Fitting a minibinder to a bacterial DUF4440 protein

A protein surface that mixes charged and oily side chains poses a double problem: a binder has to cover the oily parts without stranding polar groups away from water. Our target, a bacterial DUF4440 domain-containing protein, presents such a surface across a helix, neighbouring strands and loops.

The target sequence: MSDINDIKKVISTWNNGLGCGDIERMIATCDPKVITVNNRQSATVGSQAIRDKYMPRIEMADITSGYDIEQLEVFGDVAVVVGRFYGEVKNKVTGEIGKSEGRLVLVYRRTEDGSWKMILDMDNNYA

The starting design, a 63-residue minibinder with two helices: SSKREEIIRILKMLKKMIEEAAKKVKKNDDDDDDDDDDDELKEELEGLKRLYDAAFMGLMFNG

Folding the sequences together gives this model.
Amino acid sequence: MSDINDIKKVISTWNNGLGCGDIERMIATCDPKVITVNNRQSATVGSQAIRDKYMPRIEMADITSGYDIEQLEVFGDVAVVVGRFYGEVKNKVTGEIGKSEGRLVLVYRRTEDGSWKMILDMDNNYA
Amino acid sequence: SSKREEIIRILKMLKKMIEEAAKKVKKNDDDDDDDDDDDELKEELEGLKRLYDAAFMGLMFNG
């Protein structure tokens, strides 16, 4: 299976985990020291930061997420993904729906067992 | 993180206030009393929901 297809599967695993509220499946796609960069916030490092960010969202919303890969480049054991994300959240208390979209930059690294793990997740919402 | 924690505290507080306001709306509907009181209670409930939605969107997109 090609590196490009392997990376696409890892991205899909993250998105499927988010859509079904499976935080452990999302974290399993990440390096233990994964860097997360969000709108106007300092970068965070590690799986606990991901839990802190996403667990409240999963608890309080029904989430649908999508993405388009515009560029995927593999440089040996490192891959860079540039694209767009699309998100929809439904408020579990009020039923209101919020939508967002933006830019997506992901970096993956090949591990010793040949699997790809996310080492950087940067998103930037459109205004 | 401290911003996210603050938003979560606000959401939890507002959720409780919404639940309490919803009970008042349901109790008043059962009494068949003054329609003006019903309107005020429903407006309060909807106001709380709007505040909840605003904080919710902050958590989802900025926290």
């Amino acid at each position: 299976m090609s590196d490009i297809n392997d990376i696409k599967k890892v991205i899909s695993t993250w998105n499927n985990g988010l859509g079904c509220g499976d935080i452990e499946r999302m974290i399993a796609t990440c390096d233990p020291k994964v860097i997360t960069v969000n709108n106007r916030q300092s970068a965070t490092v590690g799986s606990q930061a991901i839990r802190d960010k996403y667990m409240p969202r999963i608890e309080m919303a029904d989430i649908t997420s999508g993405y388009d890969i515009e560029q995927l480049e593999v440089f040996g054991d490192v891959a860079v993904v540039v694209g767009r994300f699309y998100g929809e959240v439904k408020n579990k208390v009020t039923g209101e729906i919020g939508k967002s979209e933006g830019r997506l930059v992901l970096v993956y690294r090949r591990t010793e067992d040949g699997s790809w793990k996310m080492i950087l997740d940067m998103d930037n919402n459109y205004a | 993180s401290s911003k996210r924690e603050e938003i979560i505290r606000i959401l939890k507080m507002l959720k409780k206030m919404i639940e309490e306001a919803a009970k008042k709306v349901k109790k008043n509907d059962d009494d068949d009393d003054d329609d003006d009181d019903d309107d005020e209670l429903k407006e309060e409930l909807e106001g709380l929901k709007r505040l909840y939605d605003a904080a919710f969107m902050g958590l989802m997109f900025n926290g």

All structures and outcomes here are computed rather than measured, so read every effect on binding as a prediction. Each variant is made from, and compared with, the best design so far, called the template. Changes always refer to binder positions.

Q: How would you describe the impact of Y to H at position 52, L to E at 59 and M to L at 60?

A: Strongly negative, by prediction. In the template, binder Y52 rests on target N91 and V93, while binder L59 and M60 hydrogen-bond through their backbones to target R57. The variant has no reliable placement on the target, so no single change can be blamed.

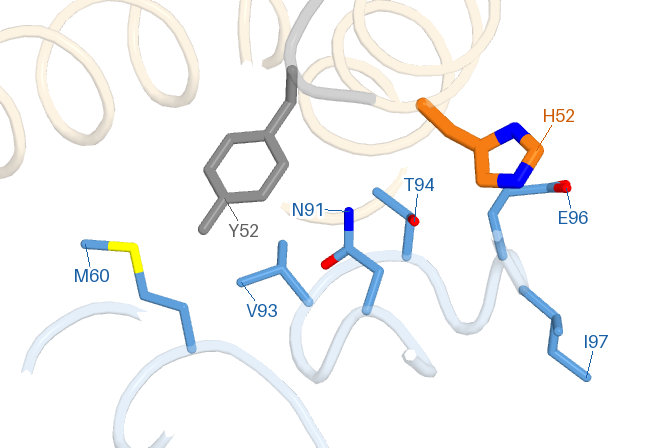
Y to H at 52, overlaid on the template's pose near target N91, V93 and T94, with the old side chain gray, the new one orange and target residues blue. These views use one predicted model apiece and draw its polar contacts as dashes; the text follows the consensus of the predictions, so the two can differ.

Q: Are I to E at position 8 and L to G at 59 deleterious to binding?

A: Yes, severely so in the model, which finds no convincing pose. Binder I8 normally lies against target P56. Glutamate may suit that nonpolar ring poorly, and glycine may loosen the second helix where it meets target R57.

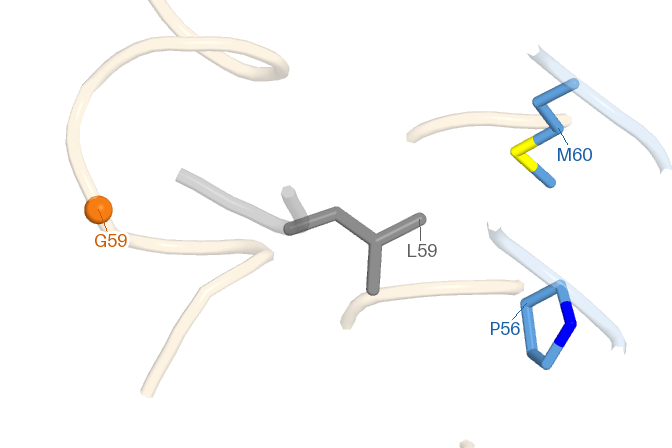
L to G at 59, overlaid on the template's pose beside target P56 and M60.

Q: What verdict would you give I to V at position 8, K to R at 12 and D to N at 53?

A: Favourable; predicted binding goes up, and this becomes the template. Binder V8 touches target M60 as well as P56, and R12 forms a salt bridge with target E59 where lysine had no steady partner. Binder N53 keeps aspartate's hydrogen bonds to target N91 and T94 and adds one to E96, replacing a close pairing of negative charges. Any of these could help.

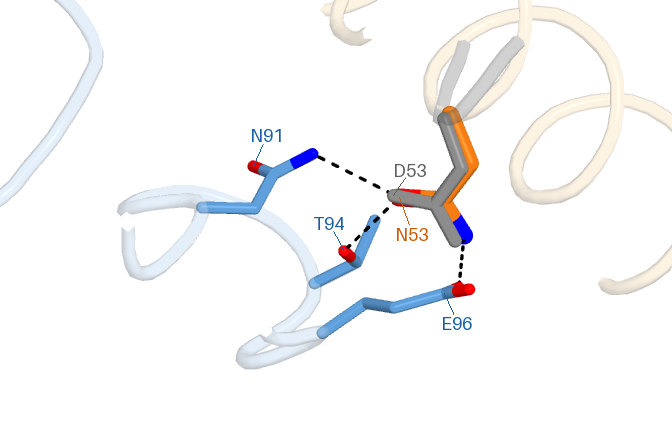
D to N at 53, with target N91, T94 and E96.

Q: Is the variant with Y to H at position 52 and F to M at 61 a gain, a loss or neutral?

A: A predicted gain, and both changes carry forward. Where tyrosine only leans on target N91, binder H52 hydrogen-bonds to it while touching target V93 and T94. Binder M61 gives up target V89, G98 and K99, keeps S100 and reaches N125. The new hydrogen bond is a plausible cause, though it is not tested alone.

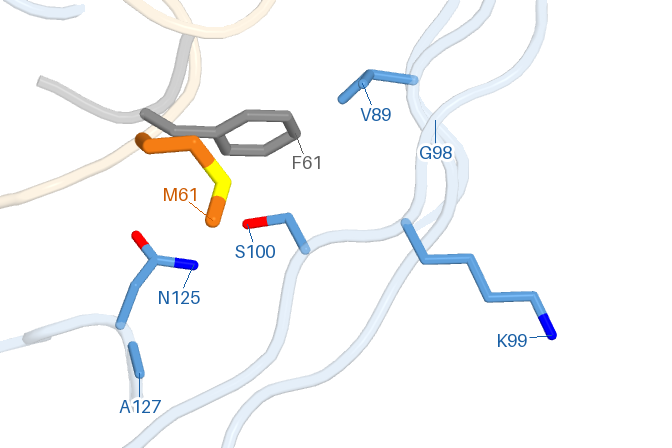
F to M at 61, among target V89, G98, K99, S100 and N125.

Q: Would K to F at position 15, M to Y at 61, N to Q at 62 and G to Y at 63 make a stronger or weaker binder?

A: Weaker, the model predicts. Binder F15 still touches target V93, and Y61 gains a hydrogen bond to the backbone of target G98. However, the template's N62 bonds to target R57, D123 and N125, and glutamine trades that network for a backbone bond to target Q41, probably a poor exchange.

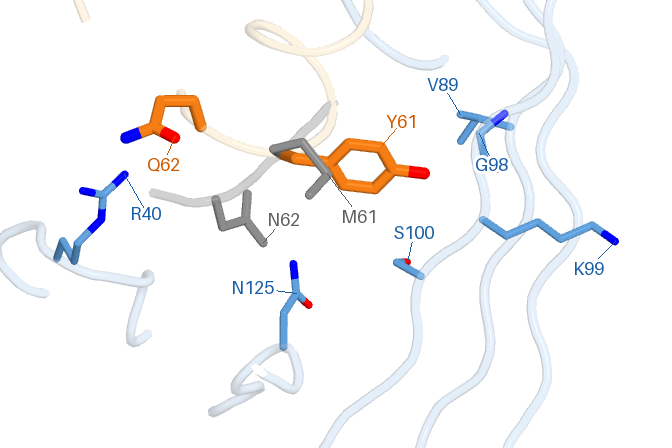
N to Q at 62 and M to Y at 61 near target G98, S100 and N125, with the template overlaid on the new pose.

Q: How do H to F at position 52, G to I at 58, M to F at 61 and N to G at 62 alter recognition of the target?

A: Predicted recognition worsens sharply. Binder F52 cannot hydrogen-bond to target N91, and G62 loses asparagine's polar network. Binder F61 regains its earlier strand contacts and I58 finds no steady partner, so the lost hydrogen bonds are the likeliest explanation.

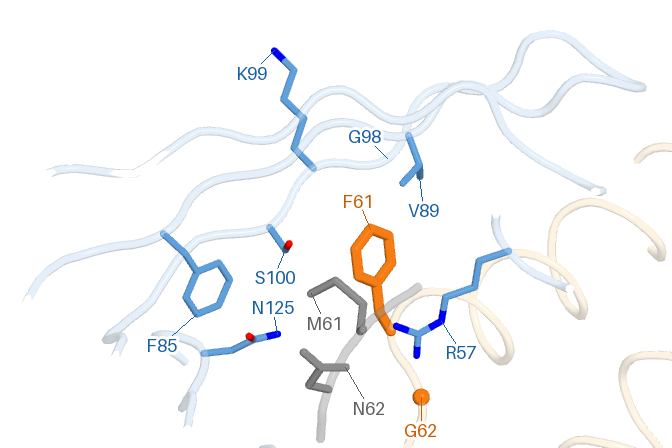
M to F at 61 and N to G at 62, with target R57, V89, S100 and N125.

Q: What is the impact of S to L at position 1, R to N at 4 and N to Y at 62?

A: Negative, according to the prediction. Position 1 stays off the interface. Binder R4 lies against target D52 and K53, which the shorter asparagine only grazes, and Y62 loses the bonds to target R57, D123 and N125. Either loss could matter.

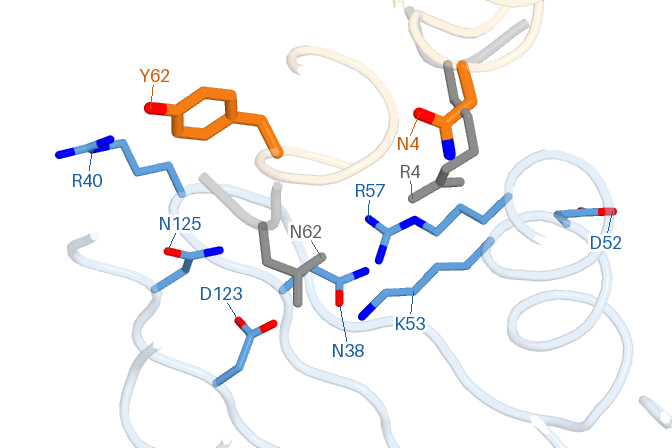
N to Y at 62 and R to N at 4, with target D52, K53, R57 and D123.

Q: Are K to Q at position 49 and M to F at 61 deleterious?

A: Yes, computed binding falls. Binder Q49 touches target T94 just as lysine does. Binder F61 returns to the strands, but N62 loses its bonds to target R57 and the D123 backbone, and binder M57 leaves target V89.

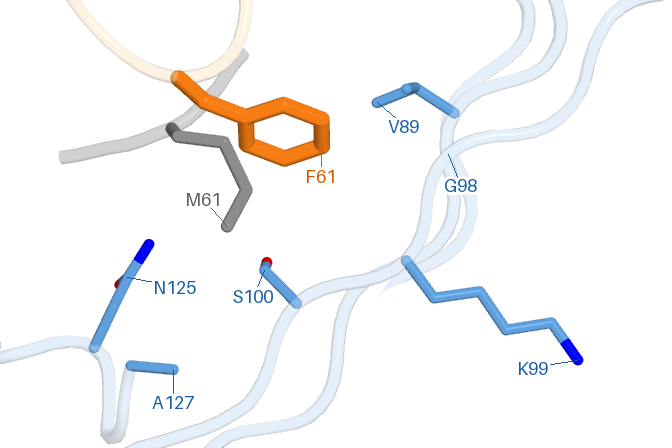
M to F at 61, beside target V89, G98, K99 and S100.

Q: What is the verdict on E to K at position 43 with M to F at 61?

A: Neutral; predicted binding is about flat, and the template stays. Position 43 has no steady target contact either way. The other contacts shift as in the previous variant, which hints that F61 is a roughly even trade and Q49 was the cost there, although the contacts do not show why.

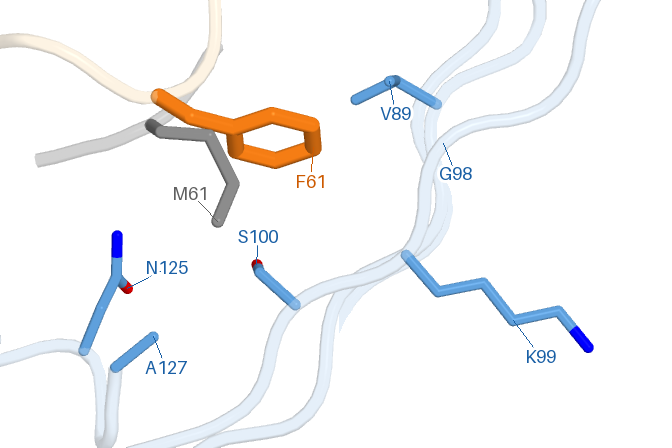
M to F at 61, with target V89, S100 and N125.

Q: Gain, loss or neutral: L to A at position 11, I to M at 18, F to L at 56 and L to N at 59?

A: A large predicted loss, with no dependable pose. In the template, binder L11, F56 and L59 surround target M60, F56 also covers target A61 and V89, and binder I18 meets target V93. Smaller or more polar side chains probably undo this hydrophobic cluster.

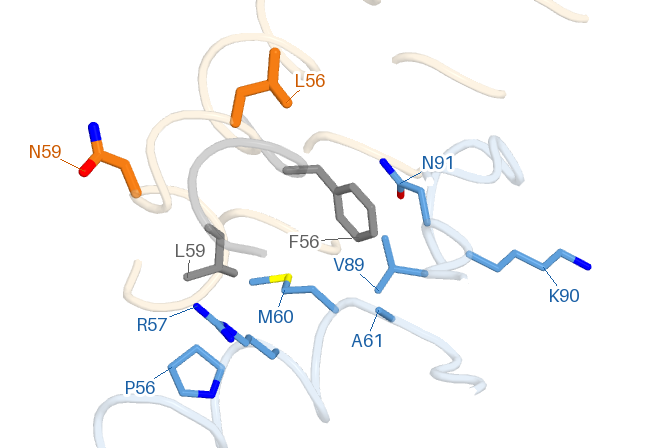
F to L at 56 and L to N at 59, overlaid on the template's pose near target P56, M60 and V89.

Q: Is the binder stronger or weaker with K to D at position 49, N to K at 53, N to D at 62 and G to L at 63?

A: Much weaker, by prediction. Both binder asparagines donate or accept hydrogen bonds, N53 with target N91, T94 and E96, and N62 around target D123. Aspartate at 62 might repel that acidic partner, but the pose is too uncertain to tell.

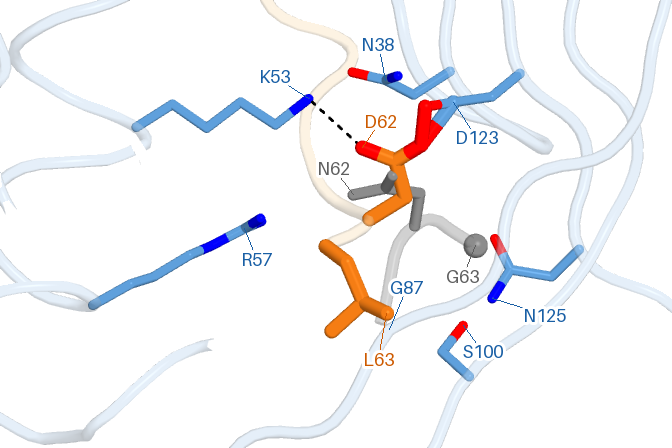
N to D at 62 and G to L at 63, with target R57, D123 and N125.

Q: How does recognition respond to H to F at position 52 and M to F at 61?

A: It worsens greatly in the model. Binder F52 still sits against target N91, V93 and T94, but without the hydrogen bond. Since F61 is tolerated alongside K43, the loss of histidine is the likelier cause.

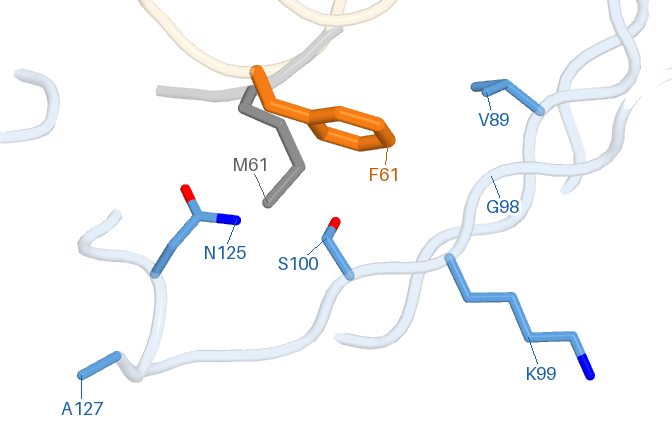
M to F at 61, near target G98, K99, S100 and N125.

Q: What impact do R to E at position 4, I to V at 18 and H to N at 52 have?

A: A strongly negative one is predicted, and no trustworthy pose emerges. Binder E4 would bring a negative charge near target D52, while the smaller V18 and N52 may fall short of target V93. These remain guesses from the template's contacts.

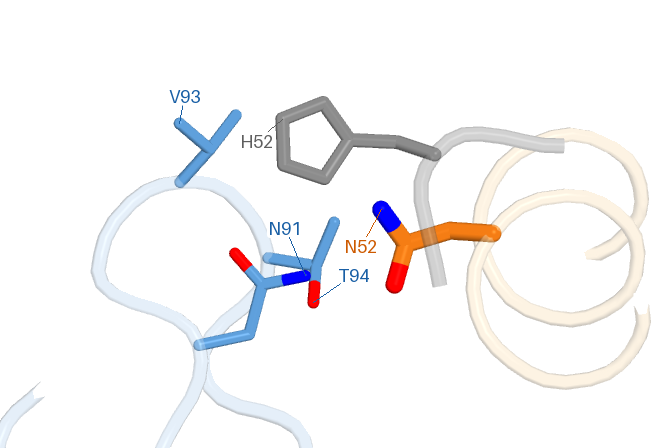
H to N at 52, overlaid on the template's pose beside target N91, V93 and T94.

Q: Is it deleterious to combine V to Q at position 8, L to Y at 11, I to L at 18 and N to K at 53?

A: Yes, predicted binding drops steeply, and the binder's placement is uncertain. Binder V8 and L11 meet the nonpolar target residues P56 and M60, where larger, more polar replacements may fit badly. Lysine at 53 also cannot accept hydrogen bonds through its side chain as asparagine can.

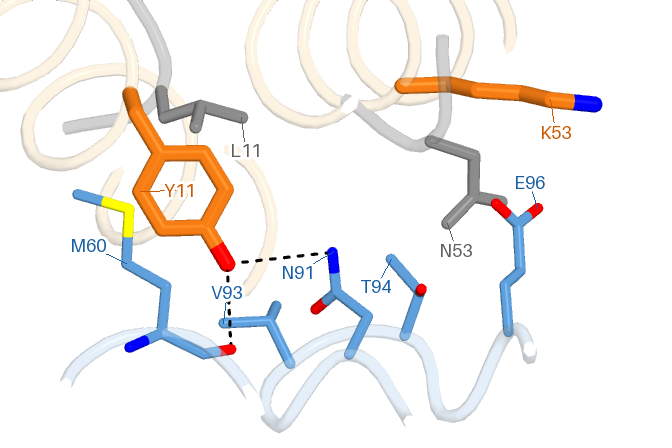
N to K at 53 and L to Y at 11, with target M60, N91, T94 and E96.

Q: What verdict goes to R to A at position 12, K to L at 15, L to I at 59 and M to F at 61?

A: Very unfavourable; expected binding goes far down. Alanine cannot keep the salt bridge to target E59, and isoleucine, branched near the backbone, may fit target P56, R57 and M60 less well than leucine. Without a credible pose, the cause stays open.

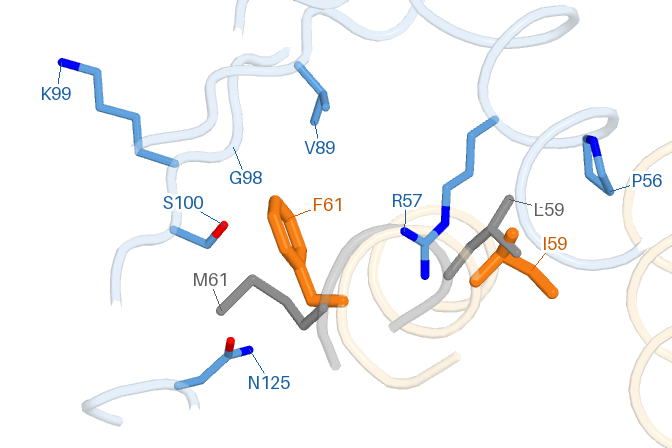
M to F at 61 and L to I at 59, with target P56, R57, V89 and S100.

Q: How would you label K to Q at position 49, M to F at 57, M to F at 61 and G to A at 63: gain, loss or neutral?

A: A predicted gain, and the new template. Binder F57 lies along target E96, I97 and G98, where methionine touched V89 and G98. Binder F61 covers target V89 and G98 through S100, Q49 stays on target T94, and A63 only brushes the surface. The gain comes even though binder N62 loses its bonds to target R57 and D123.

Q49 and F61 together were unfavourable earlier, so the credit goes to F57, A63 or both. Target G98 has no side chain and plausibly leaves a flat seat for aromatic rings.

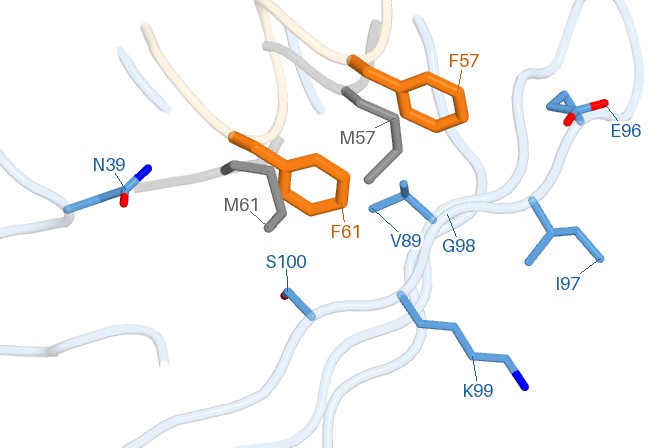
M to F at both 57 and 61, with target V89 and E96 through S100.

Q: Would E to M at position 6 and E to Y at 19 give a stronger or weaker binder?

A: Far weaker in the prediction, with no settled pose. Neither glutamate steadily touches the target, so the contacts do not explain this result.

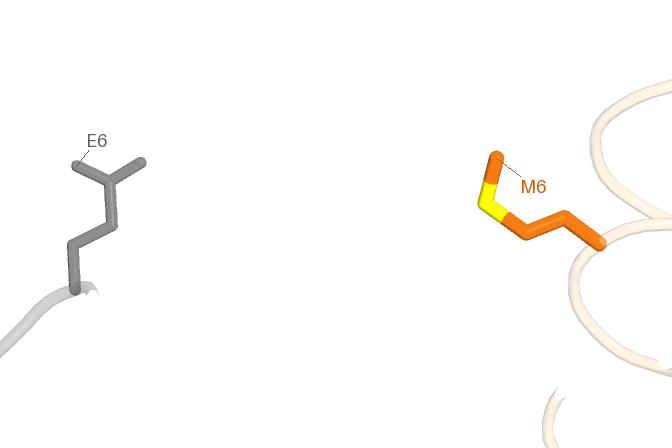
E to M at 6, overlaid on the template's pose, with no target residue near enough to draw.

The best design is therefore the template carrying V8, R12, Q49, H52, N53, F57 and A63, with the original F61 restored. It is predicted to bind far better than the start, and its interface is modelled with confidence.

Its sequence: SSKREEIVRILRMLKKMIEEAAKKVKKNDDDDDDDDDDDELKEELEGLQRLHNAAFFGLMFNA

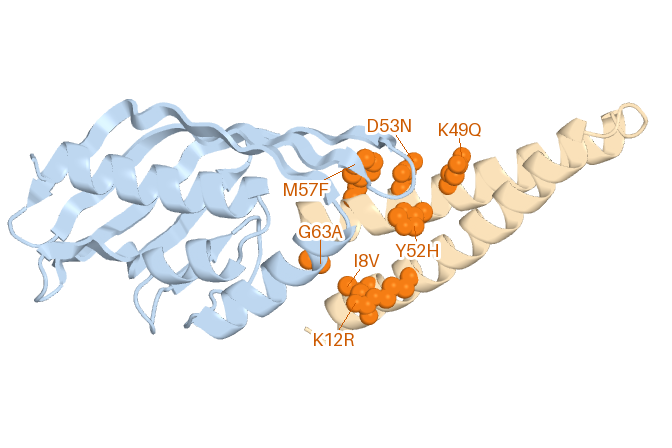
The final complex, with the target pale blue, the binder pale orange and side chains that differ from the start shown as orange spheres.

What does this target want? The predictions favour a hydrophobic centre, with binder V8, L11, F56, L59 and M60 covering target P56, M60, A61 and V89, and aromatic rings at binder 57 and 61 along the strand around target G98. Beside it they favour compact hydrogen-bonding side chains: histidine at 52 for target N91, and asparagine at 53 for target N91 and T94. At the rim, binder R4 reaches target D52 and K53, and binder R12 pairs with target E59.

The predictions argue against phenylalanine at 52, lysine at 53, acidic residues facing the target's own, and shrinking or adding polarity at 11, 56 and 59. Every variant replacing binder N62 also fares worse, as does the one replacing the outlying E6 and E19. Because the changes come in groups, these preferences are best read together: keep the oily centre covered, and give the polar edge matching partners.